The starting design was a 72-residue minibinder that laid two helices against its target, a response regulator receiver domain-containing protein from Azospirillaceae.

Target sequence: MSIENTAVSAAPAATRVLVAEDNRVNRELILAVLRRLGYDATGAADGAEAIALFDAAAPPFELVLLDLHMPGVGGAEAARELHGRPAPAGRSRPVPLVLMTAETDVIDHLTTGLFAGYVAKPLVWNDLDTLIRRLVAME

Starting binder sequence: SDEAKEDFTEFAVQVLKFMEKNKGDMSREAQKEIASDLMDEFLEEYRKKDGDFSEDEREYFRETKKNALEMI

Predicted complex (target, then binder):
């Protein structure tokens, strides 16, 4: 008997997203938008906090949004550190990292292989939602 | 506090910029509902972290939110 073991219509747990953005007002807007889209969003004020929160998370984050320019540990530096982390238990791929940037030339950052995608600022929430859903589904 | 008032005023401006970018075919009523929800969430998260607001702060937020929504 080949069967789906369960036909449960319960909503799945919200996708956990980490956001690194140094400006408090901008960080809170991004978090509020993600939560309205149905994500479980956590904020970090810089790259060092993002790494610490990432490593401490239980259950793990499923996607990380990194602002490119942050004081101290910037987005590219944080991405290099996080890129080396192993895939979470039960997953075949490491947690995807997404670049958030106002920069018009993002190609140099995408060619490093550290980022699975990017979002331009100011945010277009439908594009953000589509990107997150696609990257998380590739798990 | 003056910091909370300043942060909320800046947040309201960022919500207006966000709505302008994202409104598409959305009715003004729908835009105001989303903007209102974003501003309410900001104040609730601020309250959770920084403590309850004074009556003076609550009045400032109410008027600032009203003014921001009227610009939509």
């Amino acid at each position: 008997m080949s069967i789906e073991n369960t036909a449960v219509s319960a909503a799945p747990a919200a996708t956990r997203v980490l956001v690194a953005e140094d400006n408090r007002v901008n960080r809170e807007l991004i978090l509020a938008v993600l939560r309205r889209l149905g994500y479980d969003a956590t904020g970090a004020a810089d790259g060092a906090e993002a790494i610490a929160l990432f490593d401490a998370a239980a259950p793990p984050f499923e996607l990380v949004l990194l602002d490119l320019h942050m004081p101290g540990v910037g987005g590219a530096e944080a991405a290099r550190e996080l890129h080396g982390r192993p895939a979470p238990a039960g997953r075949s791929r490491p947690v995807p990292l997404v670049l958030m940037t106002a920069e018009t030339d993002v190609i140099d950052h995408l060619t490093t292989g550290l980022f699975a995608g990017y979002v331009a600022k100011p945010l277009v929430w439908n594009d953000l939602d589509t990107l997150i859903r696609r990257l998380v589904a590739m798990e | 506090s003056d910091e909370a008032k300043e942060d909320f005023t800046e947040f309201a401006v960022q919500v207006l910029k966000f709505m302008e970018k994202n409104k598409g075919d959305m009715s003004r009523e729908a835009q105001k509902e989303i903007a209102s929800d974003l501003m309410d969430e900001f104040l609730e998260e601020y309250r959770k972290k920084d403590g309850d607001f004074s009556e003076d702060e609550r009045e400032y937020f109410r008027e600032t939110k009203k003014n921001a929504l009227e610009m939509i």

The structures and binding effects described here were computed, and only experiments could confirm them.

The site consisted of a target helix running from R24 to R36 and a second stretch from P122 to W125. On the binder's first helix, D7, E10 and F11 gathered around the target's V25, with F11 also reaching E28 and L29. Further along, binder F18 rested on the target's V33 and W125, and binder K21 on P122 and V124. Binder N22 hydrogen-bonded to the target backbone at L123 and W125.

The second helix met the target's R36 and W125 through I34, its A32 through L38 and E41, its E28 through F42, and its R24 through Y46. Binder residues D37, E41 and D50 formed salt bridges with the target's R36, R35 and R24, respectively. Each mutant carried a single change to the incumbent, the best design at that point, and was compared with it.

F18Y weakened the modelled interaction. The phenylalanine on the binder's first helix had lain against the target's V33 and W125. Tyrosine kept W125 but left V33, touching L29, P122 and L123 instead. Its hydroxyl may have been awkward to accommodate in this largely nonpolar patch, pushing the ring into a less favorable position.

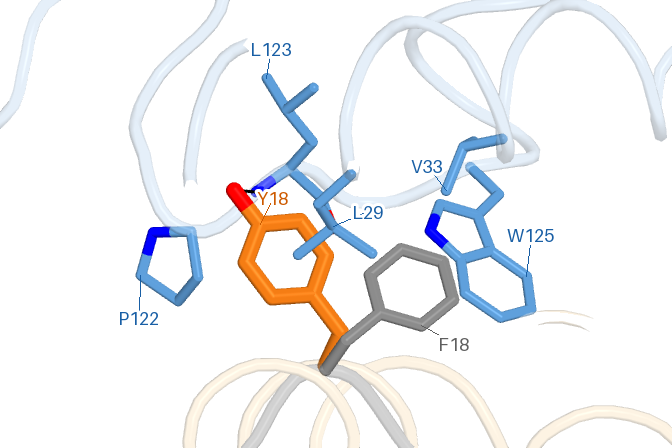
F18Y near target residues L29, V33, P122, L123 and W125, with the old side chain in gray, the new one in orange and the target's residues in blue. Dashes in these pictures mark polar contacts in a single prediction; some don't hold up in repeat predictions, and the text doesn't count them.

With L38V, on the second helix, predicted affinity fell sharply. Valine still touched the target's A32, as leucine had, but binder E41 lost its contact with that alanine. New contacts from binder F18 to the target's L123 and from binder D25 to its N126 did not compensate. The shorter side chain probably filled less of the space between the helices, and valine is also less comfortable in a helix than leucine.

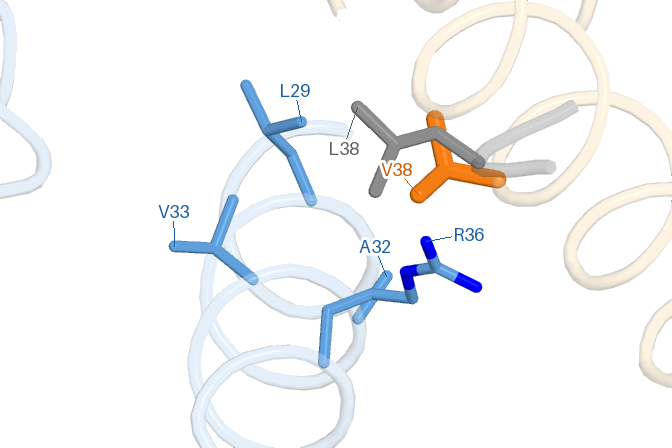
L38V with target residues L29, A32, V33 and R36.

F18W lowered predicted affinity. Tryptophan retained both of phenylalanine's partners on the target, V33 and W125, and added L29, so lost contacts could not explain the result. Taken with the tyrosine mutant, it suggested that this patch was poorly suited to a side chain larger and more polar than phenylalanine.

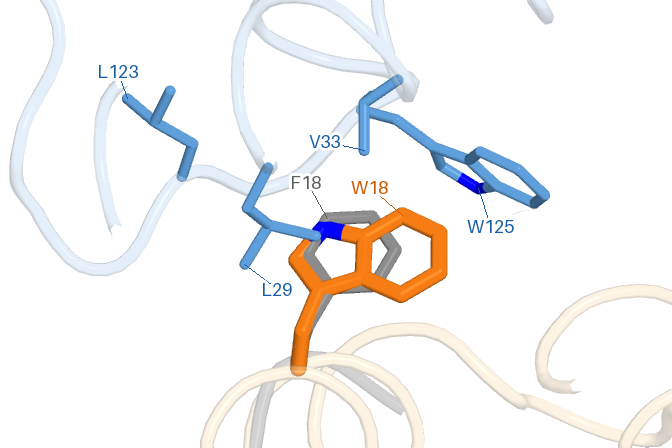
F18W among the target's L29, V33, L123 and W125.

I34V left the modelled interaction about as strong as before. Both side chains, on the binder's second helix, sat against the target's R36 and W125. Isoleucine's extra carbon apparently contributed little, and the starting design remained the incumbent.

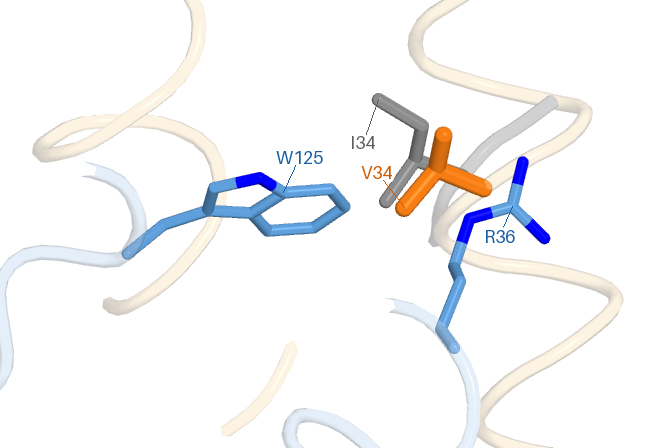
I34V beside the target's R36 and W125.

N22L brought a steep fall in predicted affinity. The mutant could not be placed on the target with confidence, so its contacts were uncertain. Asparagine had touched the target's V124 and W125 while hydrogen-bonding to the backbone of L123 and W125. Leucine is similar in size but has no amide to make those bonds, which plausibly cost the first helix an anchor.

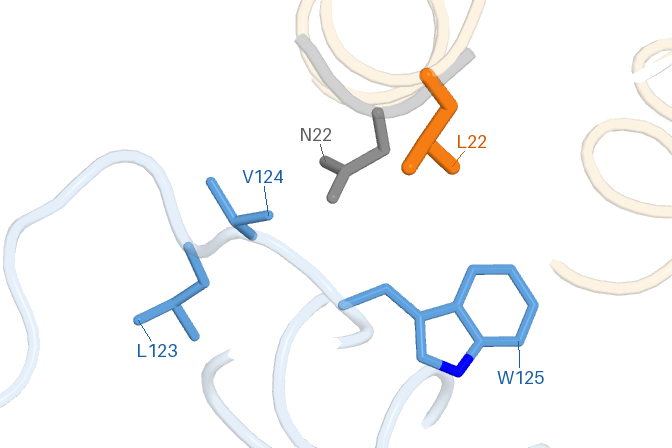
N22L and the target segment L123, V124 and W125.

E45R strengthened the modelled interaction. The glutamate on the binder's second helix had only grazed the target's E28, bringing two negative charges near each other. Arginine lay against E28 and formed a salt bridge with it. Turning a likely repulsion into an attraction seemed to outweigh placing a positive charge near the target's R35. This mutant became the incumbent, and E45R was carried forward.

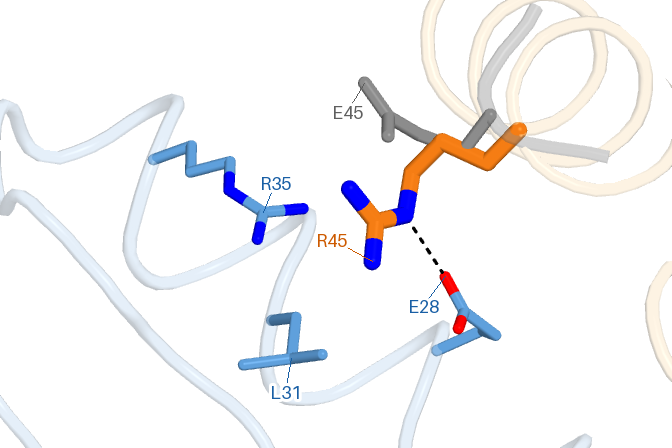
E45R with the target's E28, L31 and R35.

Predicted affinity dropped a long way with F42R. The phenylalanine had rested on the target's E28, and no reliable binding arrangement emerged for the mutant, so any explanation was tentative. Arginine might have paired with that glutamate, but binder R45 already did so, and the target's positive R24 was nearby. The flat, nonpolar ring may have supplied packing that a flexible, charged chain could not.

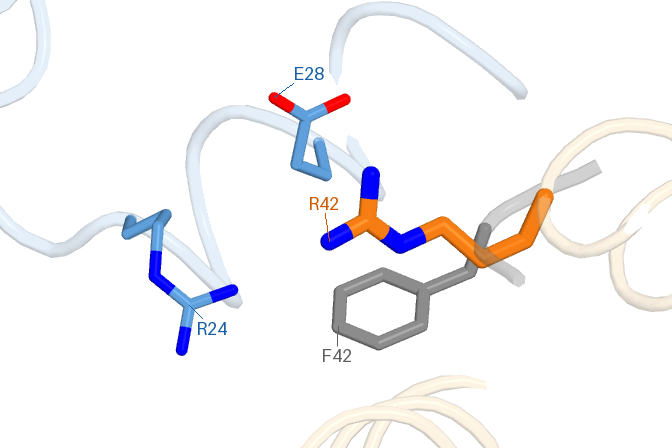
F42R near the target's R24 and E28.

The modelled interaction became weaker with F11A. On the first helix, the ring had spanned the target's V25, E28 and L29, whereas alanine only brushed V25. Other binder residues picked up contacts, V15 with the target's L29, L38 with V33 and F42 with V25, while R45 no longer packed against E28. This rearrangement apparently could not replace the surface that one large side chain had covered.

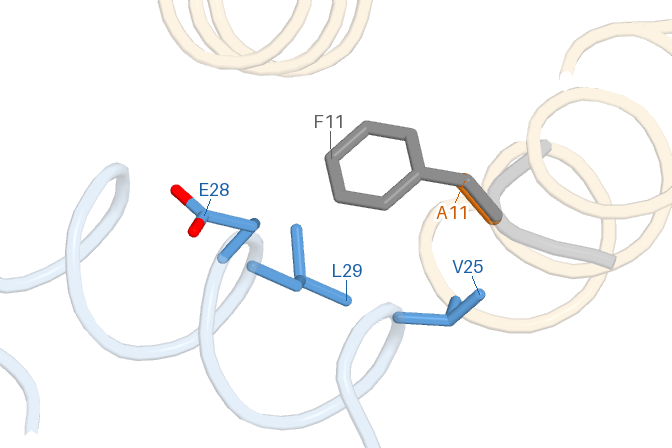
F11A opposite target residues V25, E28 and L29.

E41G reduced predicted affinity. The glutamate had lain over the target's A32 and formed a salt bridge with R35, and glycine made no lasting contact with the target. Binder L38 also lost its packing on A32, and binder R45 its packing on E28. Both the missing side chain and glycine's tendency to loosen a helix could have contributed.

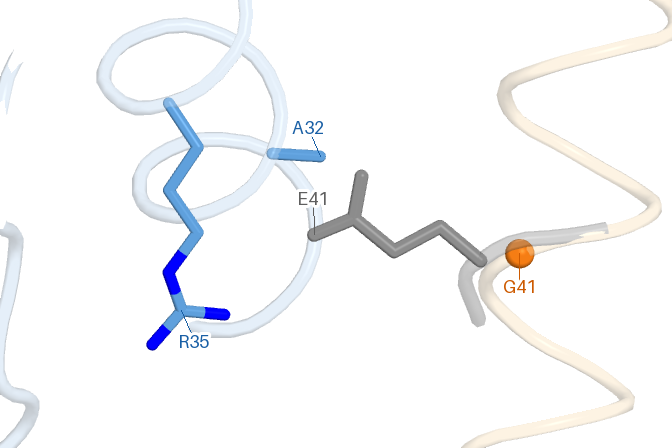
E41G facing the target's A32 and R35.

D50E made no appreciable difference to predicted affinity. The longer acid kept the salt bridge that aspartate had made with the target's R24, as might be expected with a flexible arginine at one end of the site. Binder D7 lost its packing on the target's V25, and binder R45 its packing on E28, with no evident penalty.

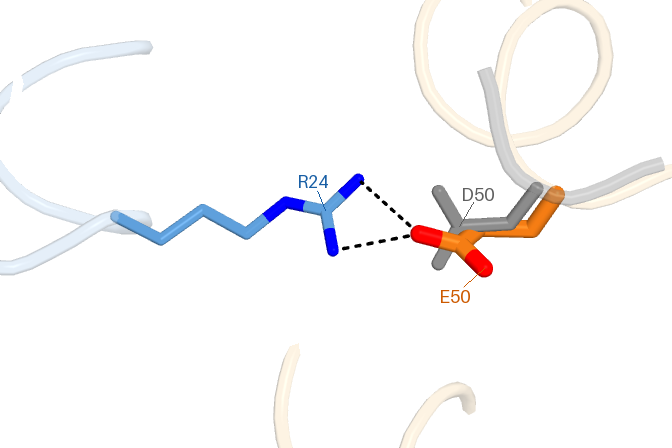
D50E next to the target's R24.

E10L gave a weaker modelled interaction. Glutamate and leucine both touched the target's V25 from the binder's first helix, so the contacts did not account for the difference. A hydrophobic side chain might have seemed the natural partner for valine, but this position may have been exposed enough to suit a polar residue better.

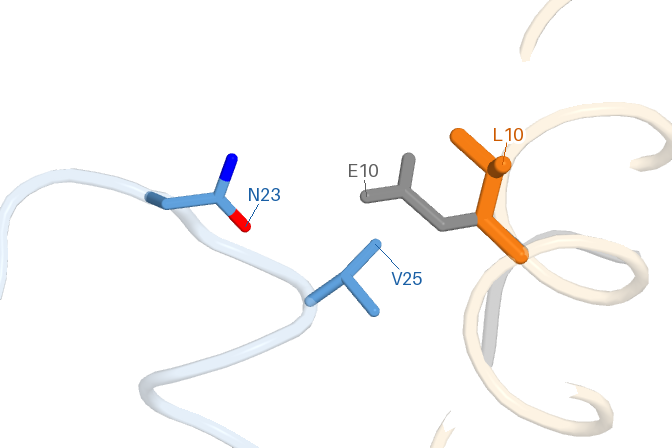
E10L near the target's N23 and V25.

With D50P, predicted affinity held roughly steady. Proline gave up the salt bridge to the target's R24 and made no persistent contact of its own, and binder R45 again lost its packing on E28. Since aspartate, glutamate and proline fared alike, this outlying bridge probably added little, perhaps because water solvated both charges well. The incumbent still carried only E45R.

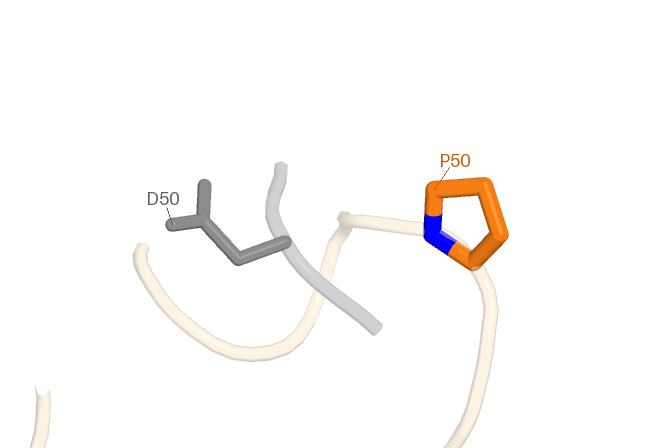
D50P with the old binder laid onto the new pose, and no target residue close enough to be drawn.

E41D made the modelled interaction much weaker. Aspartate kept both the contact with the target's A32 and the salt bridge to R35. Binder D7 and R45 lost their packing on the target's V25 and E28, but the same losses had been harmless with D50E, so the contacts left the size of the drop unexplained. The shorter chain may have held its charge too close to the nonpolar A32, and aspartate is also a poorer helix former than glutamate.

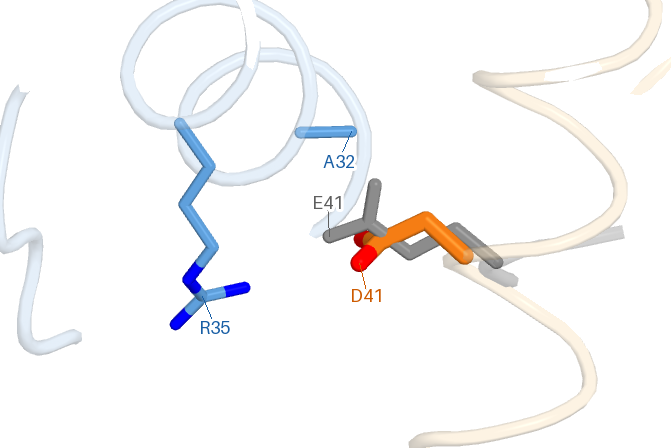
E41D with target residues A32 and R35.

Predicted affinity rose with L38F. Where leucine had touched only the target's A32, phenylalanine reached L29, A32, V33 and R36, although binder I34 lost contact with W125. The small alanine probably left room on the target helix that a broad ring could fill, a reading consistent with the poor result for valine here. The new incumbent was E45R/L38F.

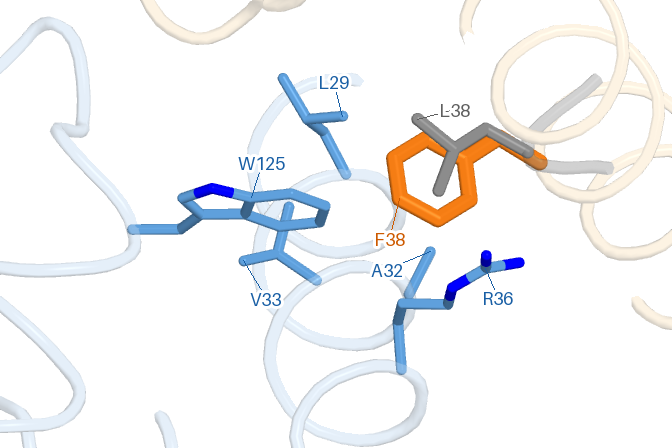
L38F among the target's L29, A32, V33, R36 and W125.

D37I caused a large loss of predicted affinity. The aspartate on the second helix had formed a salt bridge with the target's R36, and isoleucine found no stable contact. Binder E41 also lost both its packing on A32 and its bridge to R35, while binder D25 gained a hydrogen bond to the target's N126. The acid seemed to help hold this part of the helix against the target's adjacent arginines.

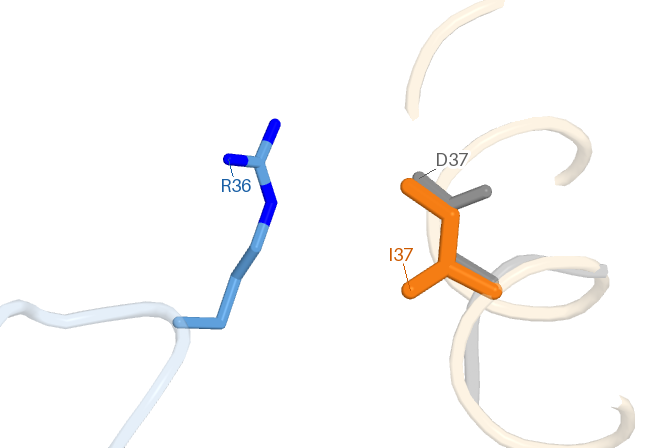
D37I beside the target's R36.

The modelled interaction weakened greatly with N22V. Valine still touched the target's W125, but the hydrogen bonds to the backbone of L123 and W125 were gone, and binder K21 lost contact with V124. Two nonpolar replacements of different size had now fared similarly, pointing to the asparagine's amide as the important feature. Backbone groups covered by a binder generally need a polar partner to replace the water they lose.

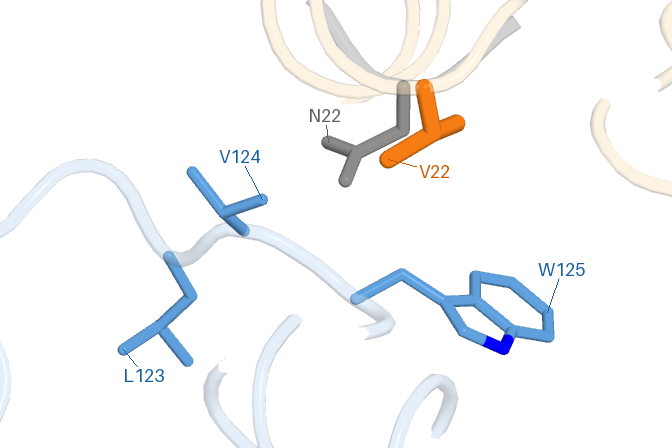
N22V alongside target residues L123, V124 and W125.

E41F raised predicted affinity. Phenylalanine gave up the salt bridge but packed against the target's L31, A32 and R35, and binder D37 now bridged to R35 as well as R36. Binder R45 was no longer close to R35's like charge. Binder F18 gained the target's L29, and binder I34 exchanged R36 for W125. Set beside glycine and aspartate, this suggested that the position rewarded reach and packing surface more than negative charge. The incumbent became E45R/L38F/E41F.

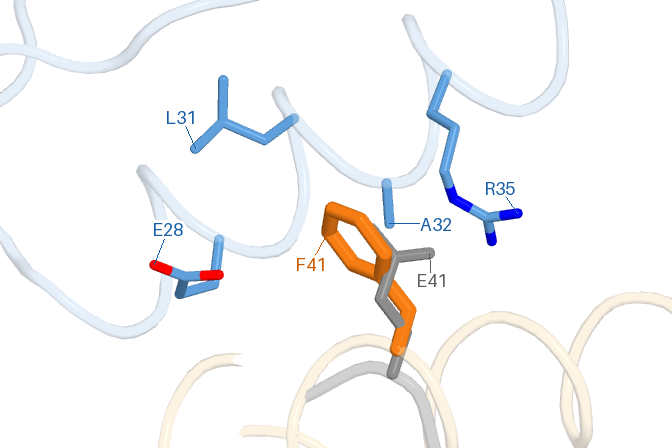
E41F with the target's E28, L31, A32 and R35.

I34V, applied to this incumbent, left predicted affinity essentially unchanged. Valine touched the target's W125 just as isoleucine did. The position had thus tolerated the smaller side chain in two different backgrounds, without gaining from it, and isoleucine stayed.

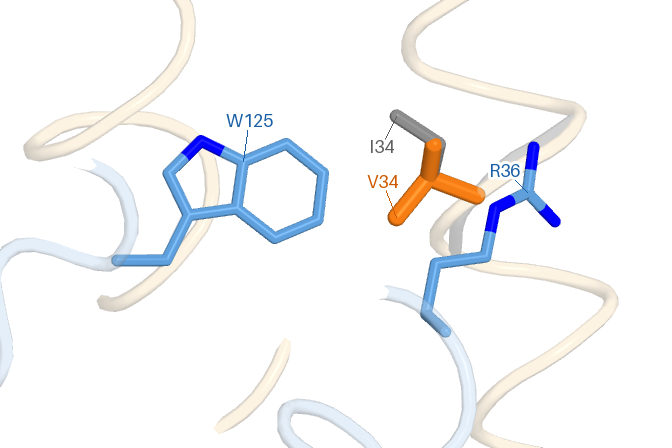
I34V near target residues R36 and W125.

F18L neither strengthened nor weakened the modelled interaction to any clear degree. Leucine kept the ring's contacts with the target's L29, V33 and W125 and added L123. Binder M19 and F38 gained W125, and binder I34 regained R36, but binder D37 lost both salt bridges and F38 lost L29. These shifts may have offset one another. An aromatic ring appeared unnecessary here in this background, although the change was not adopted.

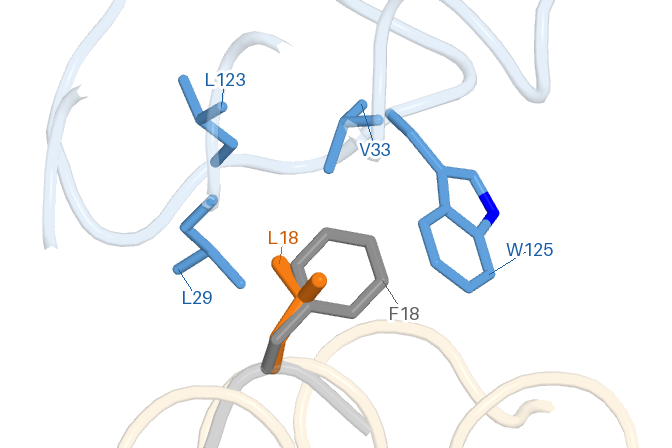
F18L among target residues L29, V33, L123 and W125.

The best design overall was E45R/L38F/E41F, with all three changes on the second helix. Its predicted affinity was far higher than that of the starting design, and its interface was modelled with confidence.

Final binder sequence: SDEAKEDFTEFAVQVLKFMEKNKGDMSREAQKEIASDFMDFFLERYRKKDGDFSEDEREYFRETKKNALEMI

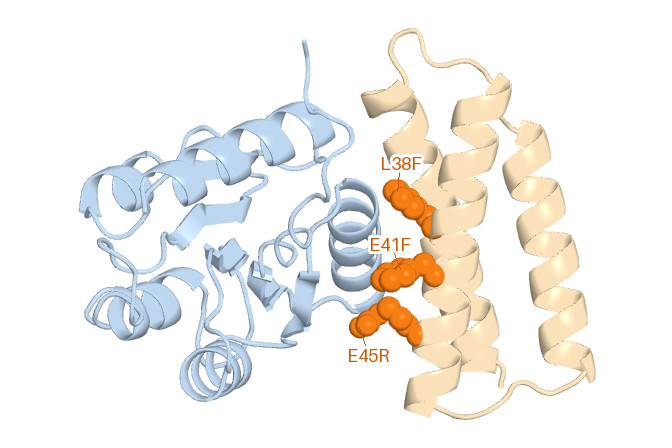
The whole final complex, with the target in pale blue, the binder in pale orange and the side chains that differ from the start as orange spheres.

Taken together, the predictions favored broad nonpolar coverage of the target helix. Phenylalanines at binder positions 38 and 41 covered the surface around the target's A32, F11 spanned V25, E28 and L29, and F42 lay on E28. Shrinking the side chain at 11, 38 or 41, or placing arginine at 42, lowered predicted affinity. Against the target's V33 and W125, binder position 18 suited a purely nonpolar residue such as phenylalanine or leucine better than tyrosine or tryptophan.

The predictions also favored a few well-placed polar groups: asparagine at binder position 22 for the target backbone at L123 and W125, arginine at 45 for the target's E28, and aspartate at 37 facing R35 and R36. The last came with a qualification, since F18L lost those salt bridges at no net predicted cost. Glutamate was preferred to leucine at binder position 10, while 34 accepted valine and 50 did not need its charge. The main change to avoid was an aliphatic substitution at 22 or 37, where every one tried greatly weakened the modelled interaction.